The starting design is a 126-residue nanobody (VHH) that sits against a largely hydrophobic, helical surface of its target, a DUF1353 domain-containing protein. Every structure and every effect on binding described here is predicted by computation, and none is measured.

Target sequence: MEINRLNTSPIDDKYWEVLEEYSYETSKGLVVVPKGFRTDYASVPKIFRNIINTYGKHGRAAVVHDWLYSSQCKIDITRAEADKIFLEIMVEWNVKKYKRLLMYYLVRMFGGSHFRKGD

Starting design: QVQLVESGGGLVQAGGSLRLSCAASGRIFFMLFVGWYRQAPGKQRELVAAIAFARSTKYGDFVKGRFTISRGNAKNTVYLQMNSLSVEDTAVYYCAAIIVAGEGSLDDDGEIYLYWGQGTQVTVSS

The predicted pose of the binder on its target:
């Protein structure tokens, strides 16, 4: 459940910055994304982005997921749990089924090299 | 019900070659993404190669041009050609695929799933 509004601003053609602390209540507890966190809104590898090209309803899920994957995040969570939270948030925000499943499966297949640098 | 079945593993001497196959059984529309992964005892599973429906490919850094992933003539088959094998390539090799099942499409009602195969052993002797 979203606690407050996600507020981001583009830094360049690739990254956005979180402008104020973003809190999200998840099945694994409260996740707090700090002000200043930088995200590319892309929880999936670049070579697969041609299929997924919208930032709309899944943007909240992507920001929370990128934070959970970051070495700066100290929440004790497995990659599998972080990926489930990604799917849960997309379901909550009514991301179309094929899009949310495709994005979830892509992070399951390809996210391991990016998780805390040692998934 | 869809199953992925790997074949082509076995024992090979260093410097040799193997060709792995991954075949989907059951009703599929197409395989969107297919990857080969490997896991040696006590090691983490790692990506070897992946191929998208549009045939773009990605390889793990350790591959160094020795392996080639390709799609077969049938929509349900993917191959991994493994050349110049060394003892460090010894592992169980797994196929994984994101599959559109049945006669569905990539729309709101599409049946999309991730499947993993059972694995096939590759053993490289010196």

Numbering runs sequentially along each chain and follows no antibody scheme. From CDR1, the binder's Phe33 rests against the target's Phe48, Ile51, Leu102 and Leu106. Framework Tyr37 lies against target Met109 and hydrogen-bonds to its backbone, while framework Leu47 and CDR2's Ala50 meet target Phe110. In CDR3, Ile98, Ile112 and Leu114 together cover the target's Leu101, Leu102, Tyr105, Leu106 and Met109. Each round makes substitutions in the binder alone, working from the best design so far.

Round 1. What happens with methionine in place of Ile98 and tyrosine in place of the binder's Leu106, both in CDR3?

Result: Predicted binding is much weaker, and the starting design stays. Ile98 had nestled against target Leu102, Tyr105, Leu106 and Met109, whereas the binder's Leu106 only grazed target Tyr98. The variant cannot be placed reliably, so its contacts are unknown. Flexible methionine may fill that patch less well than branched isoleucine, though the tyrosine could also be responsible.

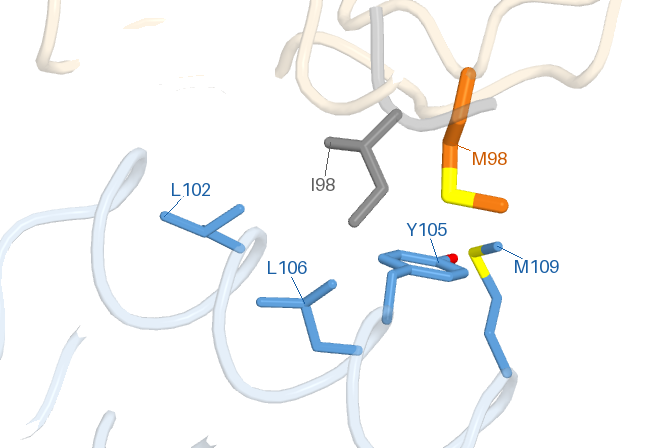
Methionine in place of Ile98 beside target Leu102, Tyr105, Leu106 and Met109, with the old side chain gray, the new one orange and target residues blue. The close-ups each come from a single predicted structure, whose polar contacts are dashed; the text goes by what most predictions agree on, which may be fewer bonds.

Round 2. How does CDR1 take alanine in place of Val34 and proline in place of Gly35?

Result: The pair ranks worse and is dropped. Both original residues only brushed target Met109, and no dependable bound structure emerges. Proline restricts the backbone and removes an amide hydrogen, so it may disturb the nanobody's own fold.

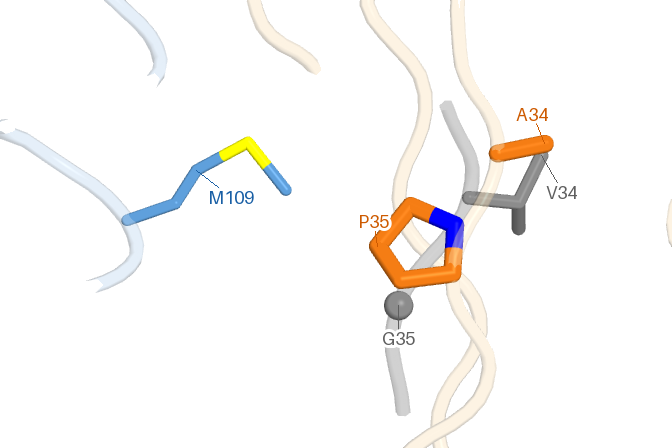
Proline in place of Gly35 and alanine in place of Val34, near target Met109.

Round 3. What follows from tryptophan in place of Ala50 in CDR2, with methionine in place of each of Asp107, Ile112 and Leu114 in CDR3?

Result: The variant comes out behind in the prediction. Ala50 had touched target Phe110, Ile112 and Leu114 shared target Tyr105 among other partners, and Asp107 scarcely reached target Tyr98. The new arrangement is uncertain. Crowding by tryptophan and looser CDR3 packing are both plausible, but cannot be separated.

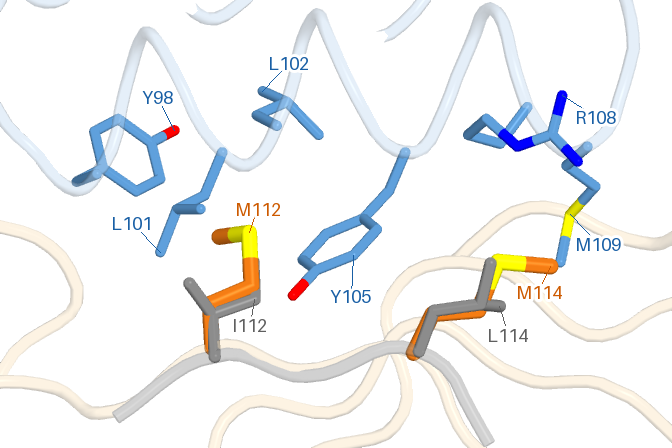
Methionine in place of Ile112 and of Leu114, with target Tyr98, Leu101, Leu102, Tyr105, Arg108 and Met109.

Round 4. How does the design fare with isoleucine in place of Met31 (CDR1), asparagine in place of Ala54 and tryptophan in place of Lys58 (CDR2), and valine in place of Gly110 (CDR3)?

Result: The set is computed to be favorable and becomes the best design so far. None of the four old residues held a lasting contact. Now Trp58 lies against target Pro45 and Phe110, while Val110 meets target Tyr98 and makes a backbone hydrogen bond to target Lys97. Ile31 and Asn54 still have no steady partner. Elsewhere, Ile98 and Ile112 let go of target Leu102, and Ile112 also leaves target Tyr105.

A broad indole suits proline and phenylalanine rings, and valine offers nonpolar surface that glycine lacks. Those two are the likeliest contributors, although neither is tested alone.

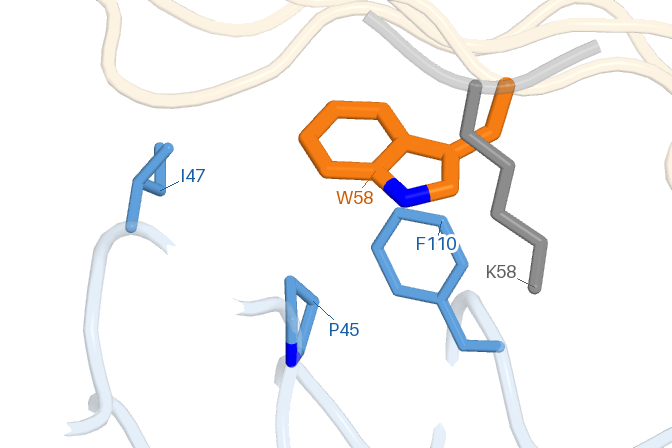
Tryptophan in place of Lys58, with target Pro45, Ile47 and Phe110.

Round 5. With those four carried forward, what is the effect of leucine in place of Phe33, isoleucine in place of Ala52 (CDR2), tyrosine in place of Trp58 and methionine in place of Ala97 (CDR3)?

Result: This combination ranks far worse. Leu33 keeps target Phe48, Met109 and Phe110, but both it and Ile98 lose target Leu106. Ile52 newly reaches target Ile47 and Phe48, Met97 finds no steady partner, and Tyr58 trades target Pro45 and Phe110 for Ile47. Added CDR3 contacts with target Tyr105 and Met109 do not compensate, perhaps because the tryptophan's packing is worth more.

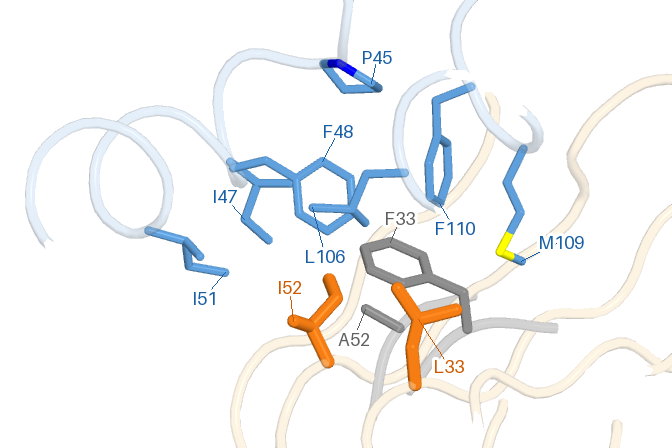
Leucine in place of Phe33 and isoleucine in place of Ala52, among target residues including Ile47, Phe48, Leu106 and Phe110.

Round 6. What about threonine in place of Ser56 in CDR2 and valine in place of Ile112 in CDR3?

Result: Together they are predicted to weaken binding greatly. Thr56 touches target Ile47 as serine did. Val112 keeps target Tyr98 and Leu101 and adds packing and a backbone hydrogen bond with target Tyr105. Other contacts appear too, although Ala50 parts from target Phe110. These mostly added contacts do not explain so large a setback.

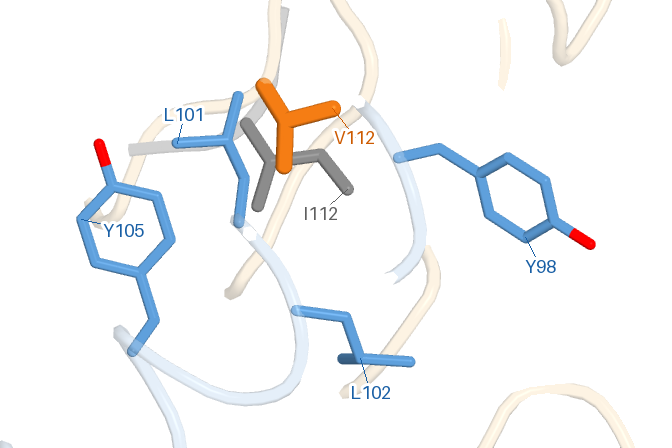
Valine in place of Ile112, with target Tyr98, Leu101, Leu102 and Tyr105.

Round 7. How does CDR2 respond to tyrosine in place of Ala52 and tryptophan in place of Phe53?

Result: The design comes out far behind in the prediction. Neither old residue engaged the target consistently, and the variant has no trustworthy placement. Two enlarged neighbors may crowd the loop, or the tyrosine hydroxyl may sit poorly against a nonpolar surface.

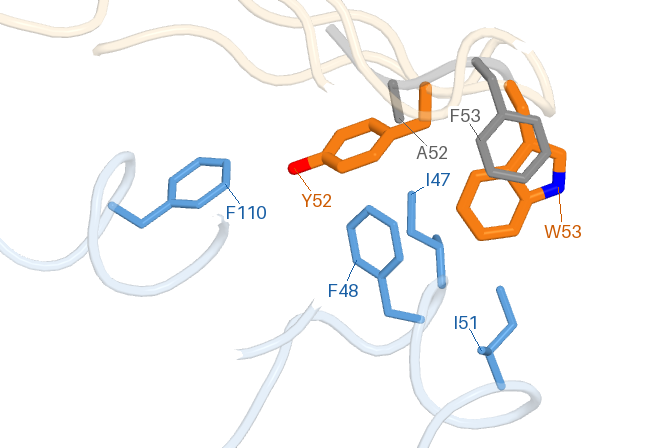
Tryptophan in place of Phe53 and tyrosine in place of Ala52, near target Ile47, Phe48, Ile51 and Phe110.

Round 8. What comes of leucine in place of Phe33, threonine in place of both Val34 and Val110, and glutamate in place of CDR3's Tyr113?

Result: Predicted binding is about the same, and the round 4 design is kept. Leu33 holds target Met109 and Phe110 but loses Phe48 and Leu106. Thr110 gives up valine's hydrogen bond and packing, and Ile112 leaves target Leu101. Binder positions 34 and 113 stay marginal. New contacts, from Ala52 to target Ile47 and Leu114 to target Met109, may offset the losses. Neither Phe33 nor Val110 appears indispensable.

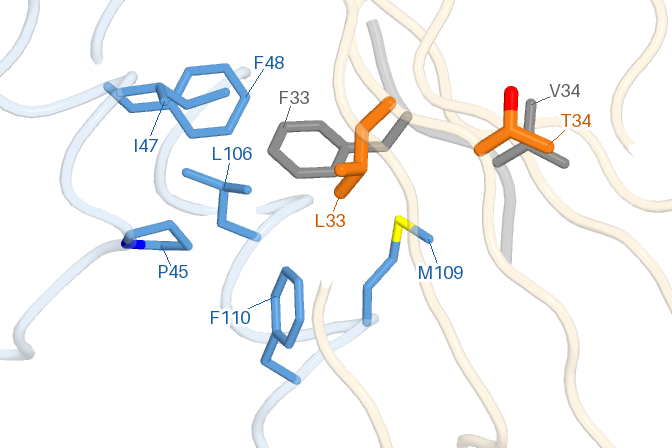
Leucine in place of Phe33 and threonine in place of Val34, with target residues including Phe48, Met109 and Phe110.

Round 9. Suppose the binder has glutamate in place of both Phe33 and Ala97, tyrosine in place of Phe53 and methionine in place of Leu114. What then?

Result: The change is computed to be strongly unfavorable. Phe33 had sat among target Phe48, Leu106, Met109 and Phe110, with Ala97 at the fringe of Met109 and Leu114 on target Tyr105. No reliable complex is obtained. A likely cost is burying charge, since a carboxylate shedding its water gets little back from such neighbors.

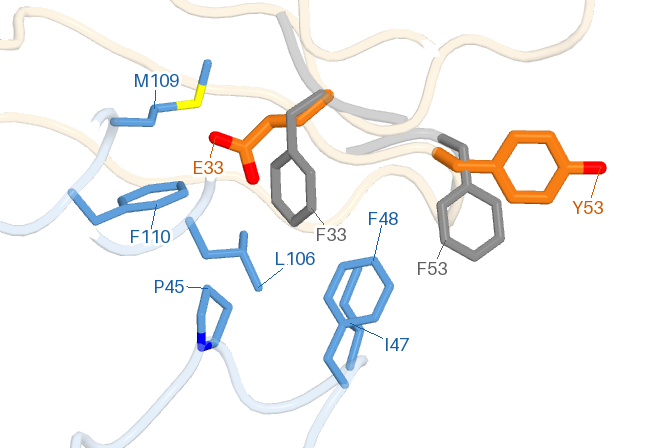
Glutamate in place of Phe33 and tyrosine in place of Phe53, laid onto the earlier design's pose near target Ile47, Phe48, Leu106, Met109 and Phe110.

Round 10. What does threonine do in place of both Trp58 and Val110?

Result: It is predicted to weaken binding sharply. Trp58 had covered target Pro45 and Phe110, and Val110 had engaged target Lys97 and Tyr98. Where the variant sits is unclear. Because Thr110 is tolerated in round 8, albeit in different company, suspicion falls on position 58, where threonine is probably too small to stand in for an indole.

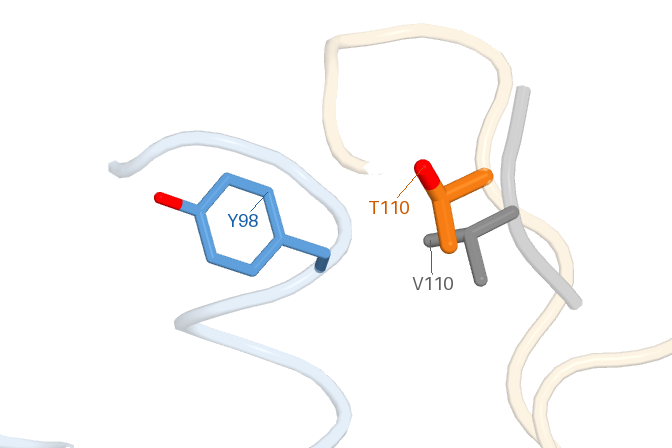
Threonine in place of Val110, beside target Tyr98.

Round 11. Where does the design stand with leucine in place of Val34, tyrosine in place of Trp58, aspartate in place of Ala97 and phenylalanine in place of Tyr113?

Result: It ranks far worse, with no credible bound arrangement. Only Trp58 had substantial contacts, since Val34 and Ala97 skimmed target Met109 and Tyr113 skimmed target Tyr105. Losing tryptophan fits the earlier pattern, but an acid near target Met109 is another plausible cause.

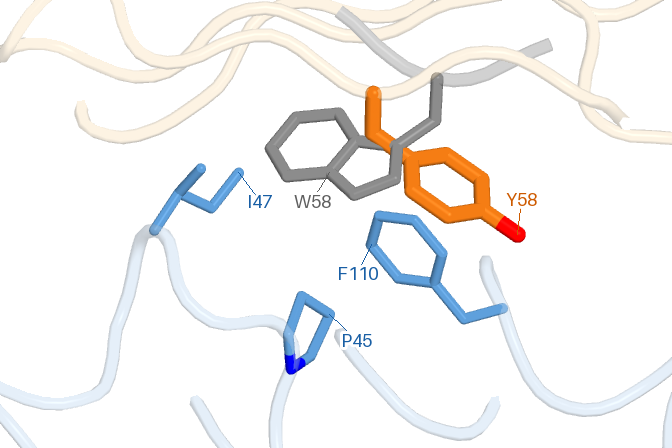
Tyrosine in place of Trp58, with target Pro45, Ile47 and Phe110.

Round 12. What if CDR3 carries glutamate in place of Ala97 and aspartate in place of Val110?

Result: Predicted binding is far weaker. Nonpolar residues beside target Met109 and Tyr98 both become acids, and the new contacts cannot be established. Target Lys97 might seem a partner for aspartate, but any attraction is presumably outweighed by the cost of dehydrating the charges or disturbing the loop.

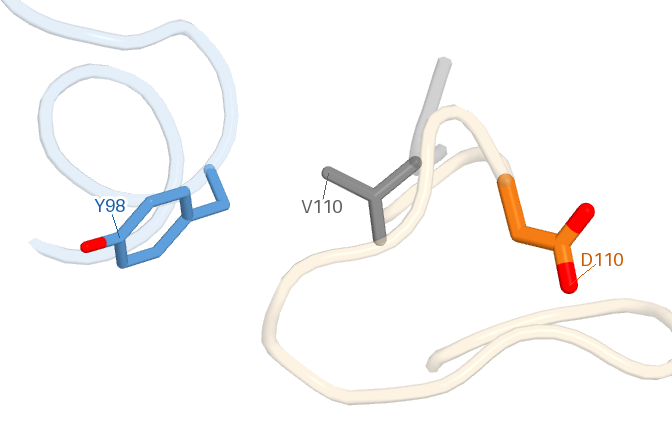
Aspartate in place of Val110, superimposed on the earlier design's pose beside target Tyr98.

Round 13. How do methionine in place of Phe33 and histidine in place of Leu114 compare with the best design so far?

Result: They come out far behind in the prediction. Met33 retains target Phe48, Met109 and Phe110 but loses Leu106. His114 meets target Tyr105 as leucine did, and Ile112 regains that tyrosine. The contacts explain little, since position 33 also loses target Leu106 in round 8 without a net penalty. Methionine's flexibility or histidine's polarity may matter.

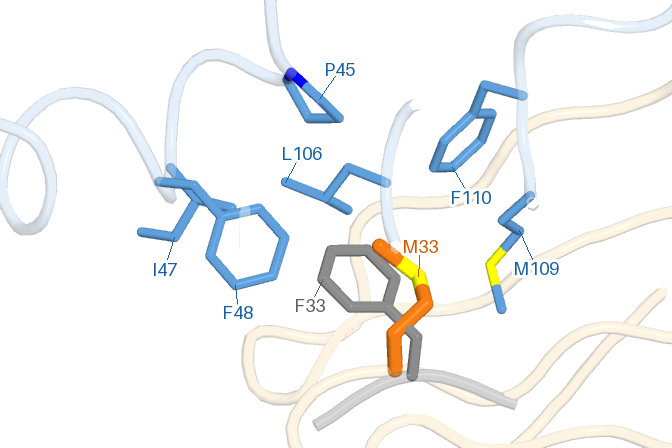
Methionine in place of Phe33, with target residues including Phe48, Leu106, Met109 and Phe110.

Round 14. What is the effect of tyrosine in place of Ala50 and phenylalanine in place of the binder's Leu106?

Result: The pair is computed to be unfavorable, so the round 4 design remains. Phe106 turns a glancing contact with target Tyr98 into real packing, and Leu114 gains target Arg108 and Met109. Tyr50 touches target Phe110 as alanine did, but Trp58 loses that ring, suggesting that the larger side chain displaces the tryptophan.

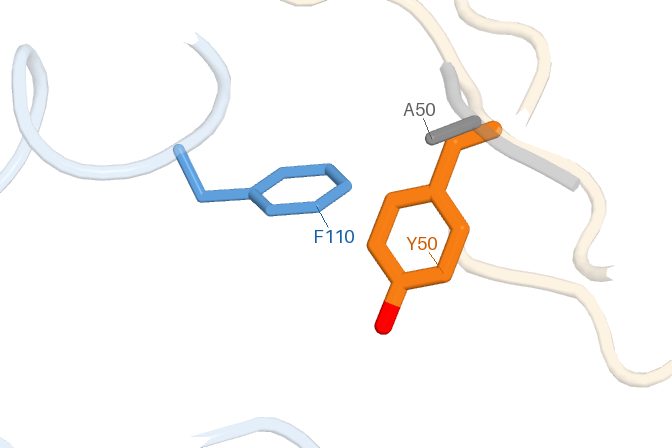
Tyrosine in place of Ala50, beside target Phe110.

Round 15. What happens with isoleucine in place of Phe33 and phenylalanine in place of Ala52?

Result: Predicted binding is stronger, and both substitutions are kept. Ile33 holds target Phe48, Met109 and Phe110 while giving up Leu106. Where alanine had no steady partner, Phe52 spans target Pro45, Ile47, Phe48 and Phe110. A ring without a hydroxyl suits this hydrophobic cluster, and the smaller residue at 33 may make room for it, though neither substitution is isolated.

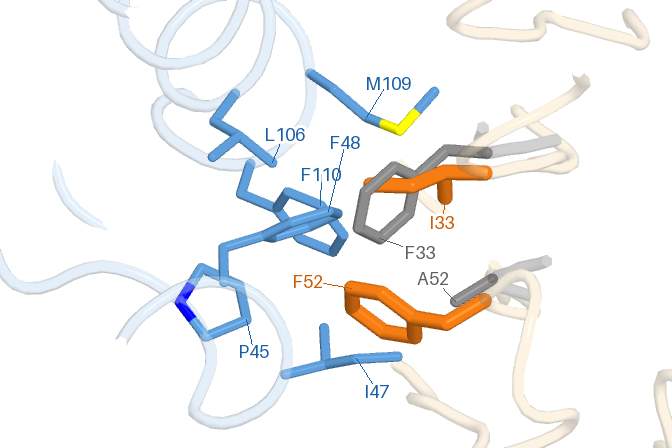
Isoleucine in place of Phe33 and phenylalanine in place of Ala52, with target Pro45, Ile47, Phe48, Leu106, Met109 and Phe110.

The round 15 design is the best overall, carrying Ile31, Asn54, Trp58 and Val110 from round 4 along with Ile33 and Phe52. It ranks far better than the start, and its interface is predicted with confidence.

Final design: QVQLVESGGGLVQAGGSLRLSCAASGRIFFILIVGWYRQAPGKQRELVAAIFFNRSTWYGDFVKGRFTISRGNAKNTVYLQMNSLSVEDTAVYYCAAIIVAGEGSLDDDVEIYLYWGQGTQVTVSS

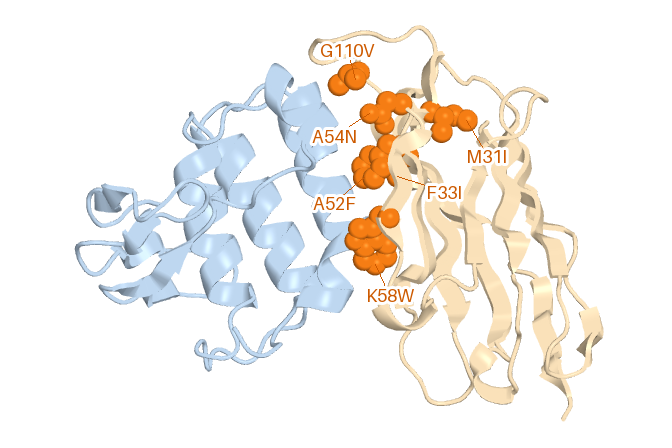
The whole final complex, with the target pale blue, the binder pale orange and side chains that differ from the start as orange spheres.

The predictions favor a binder that surrounds target Phe110 and its neighbors Pro45, Ile47, Phe48 and Met109 with fitted nonpolar side chains. That means aromatic Phe52 and Trp58, aliphatic Ile33 and Leu47, and a small Ala50, with Phe53 and Asn54 beside target Ile47 and Tyr37 hydrogen-bonding to the backbone of target Met109. In CDR3 they favor hydrophobic Ile98, Val110, Ile112 and Leu114 along the target's helical surface from Tyr98 to Met109, with backbone hydrogen bonds from Asp108 and Val110 to target Lys97.

They disfavor combinations that replace Trp58, put a large ring at binder position 50, introduce proline at 35, or bring acids to 33, 97 or 110. Every variant altering Ile98, Ile112 or Leu114 also ranks worse. Since the substitutions all come in groups, these preferences are inferences, and they point to side chains that fit together on the hydrophobic surface, as extra contacts alone often leave a design behind in the prediction.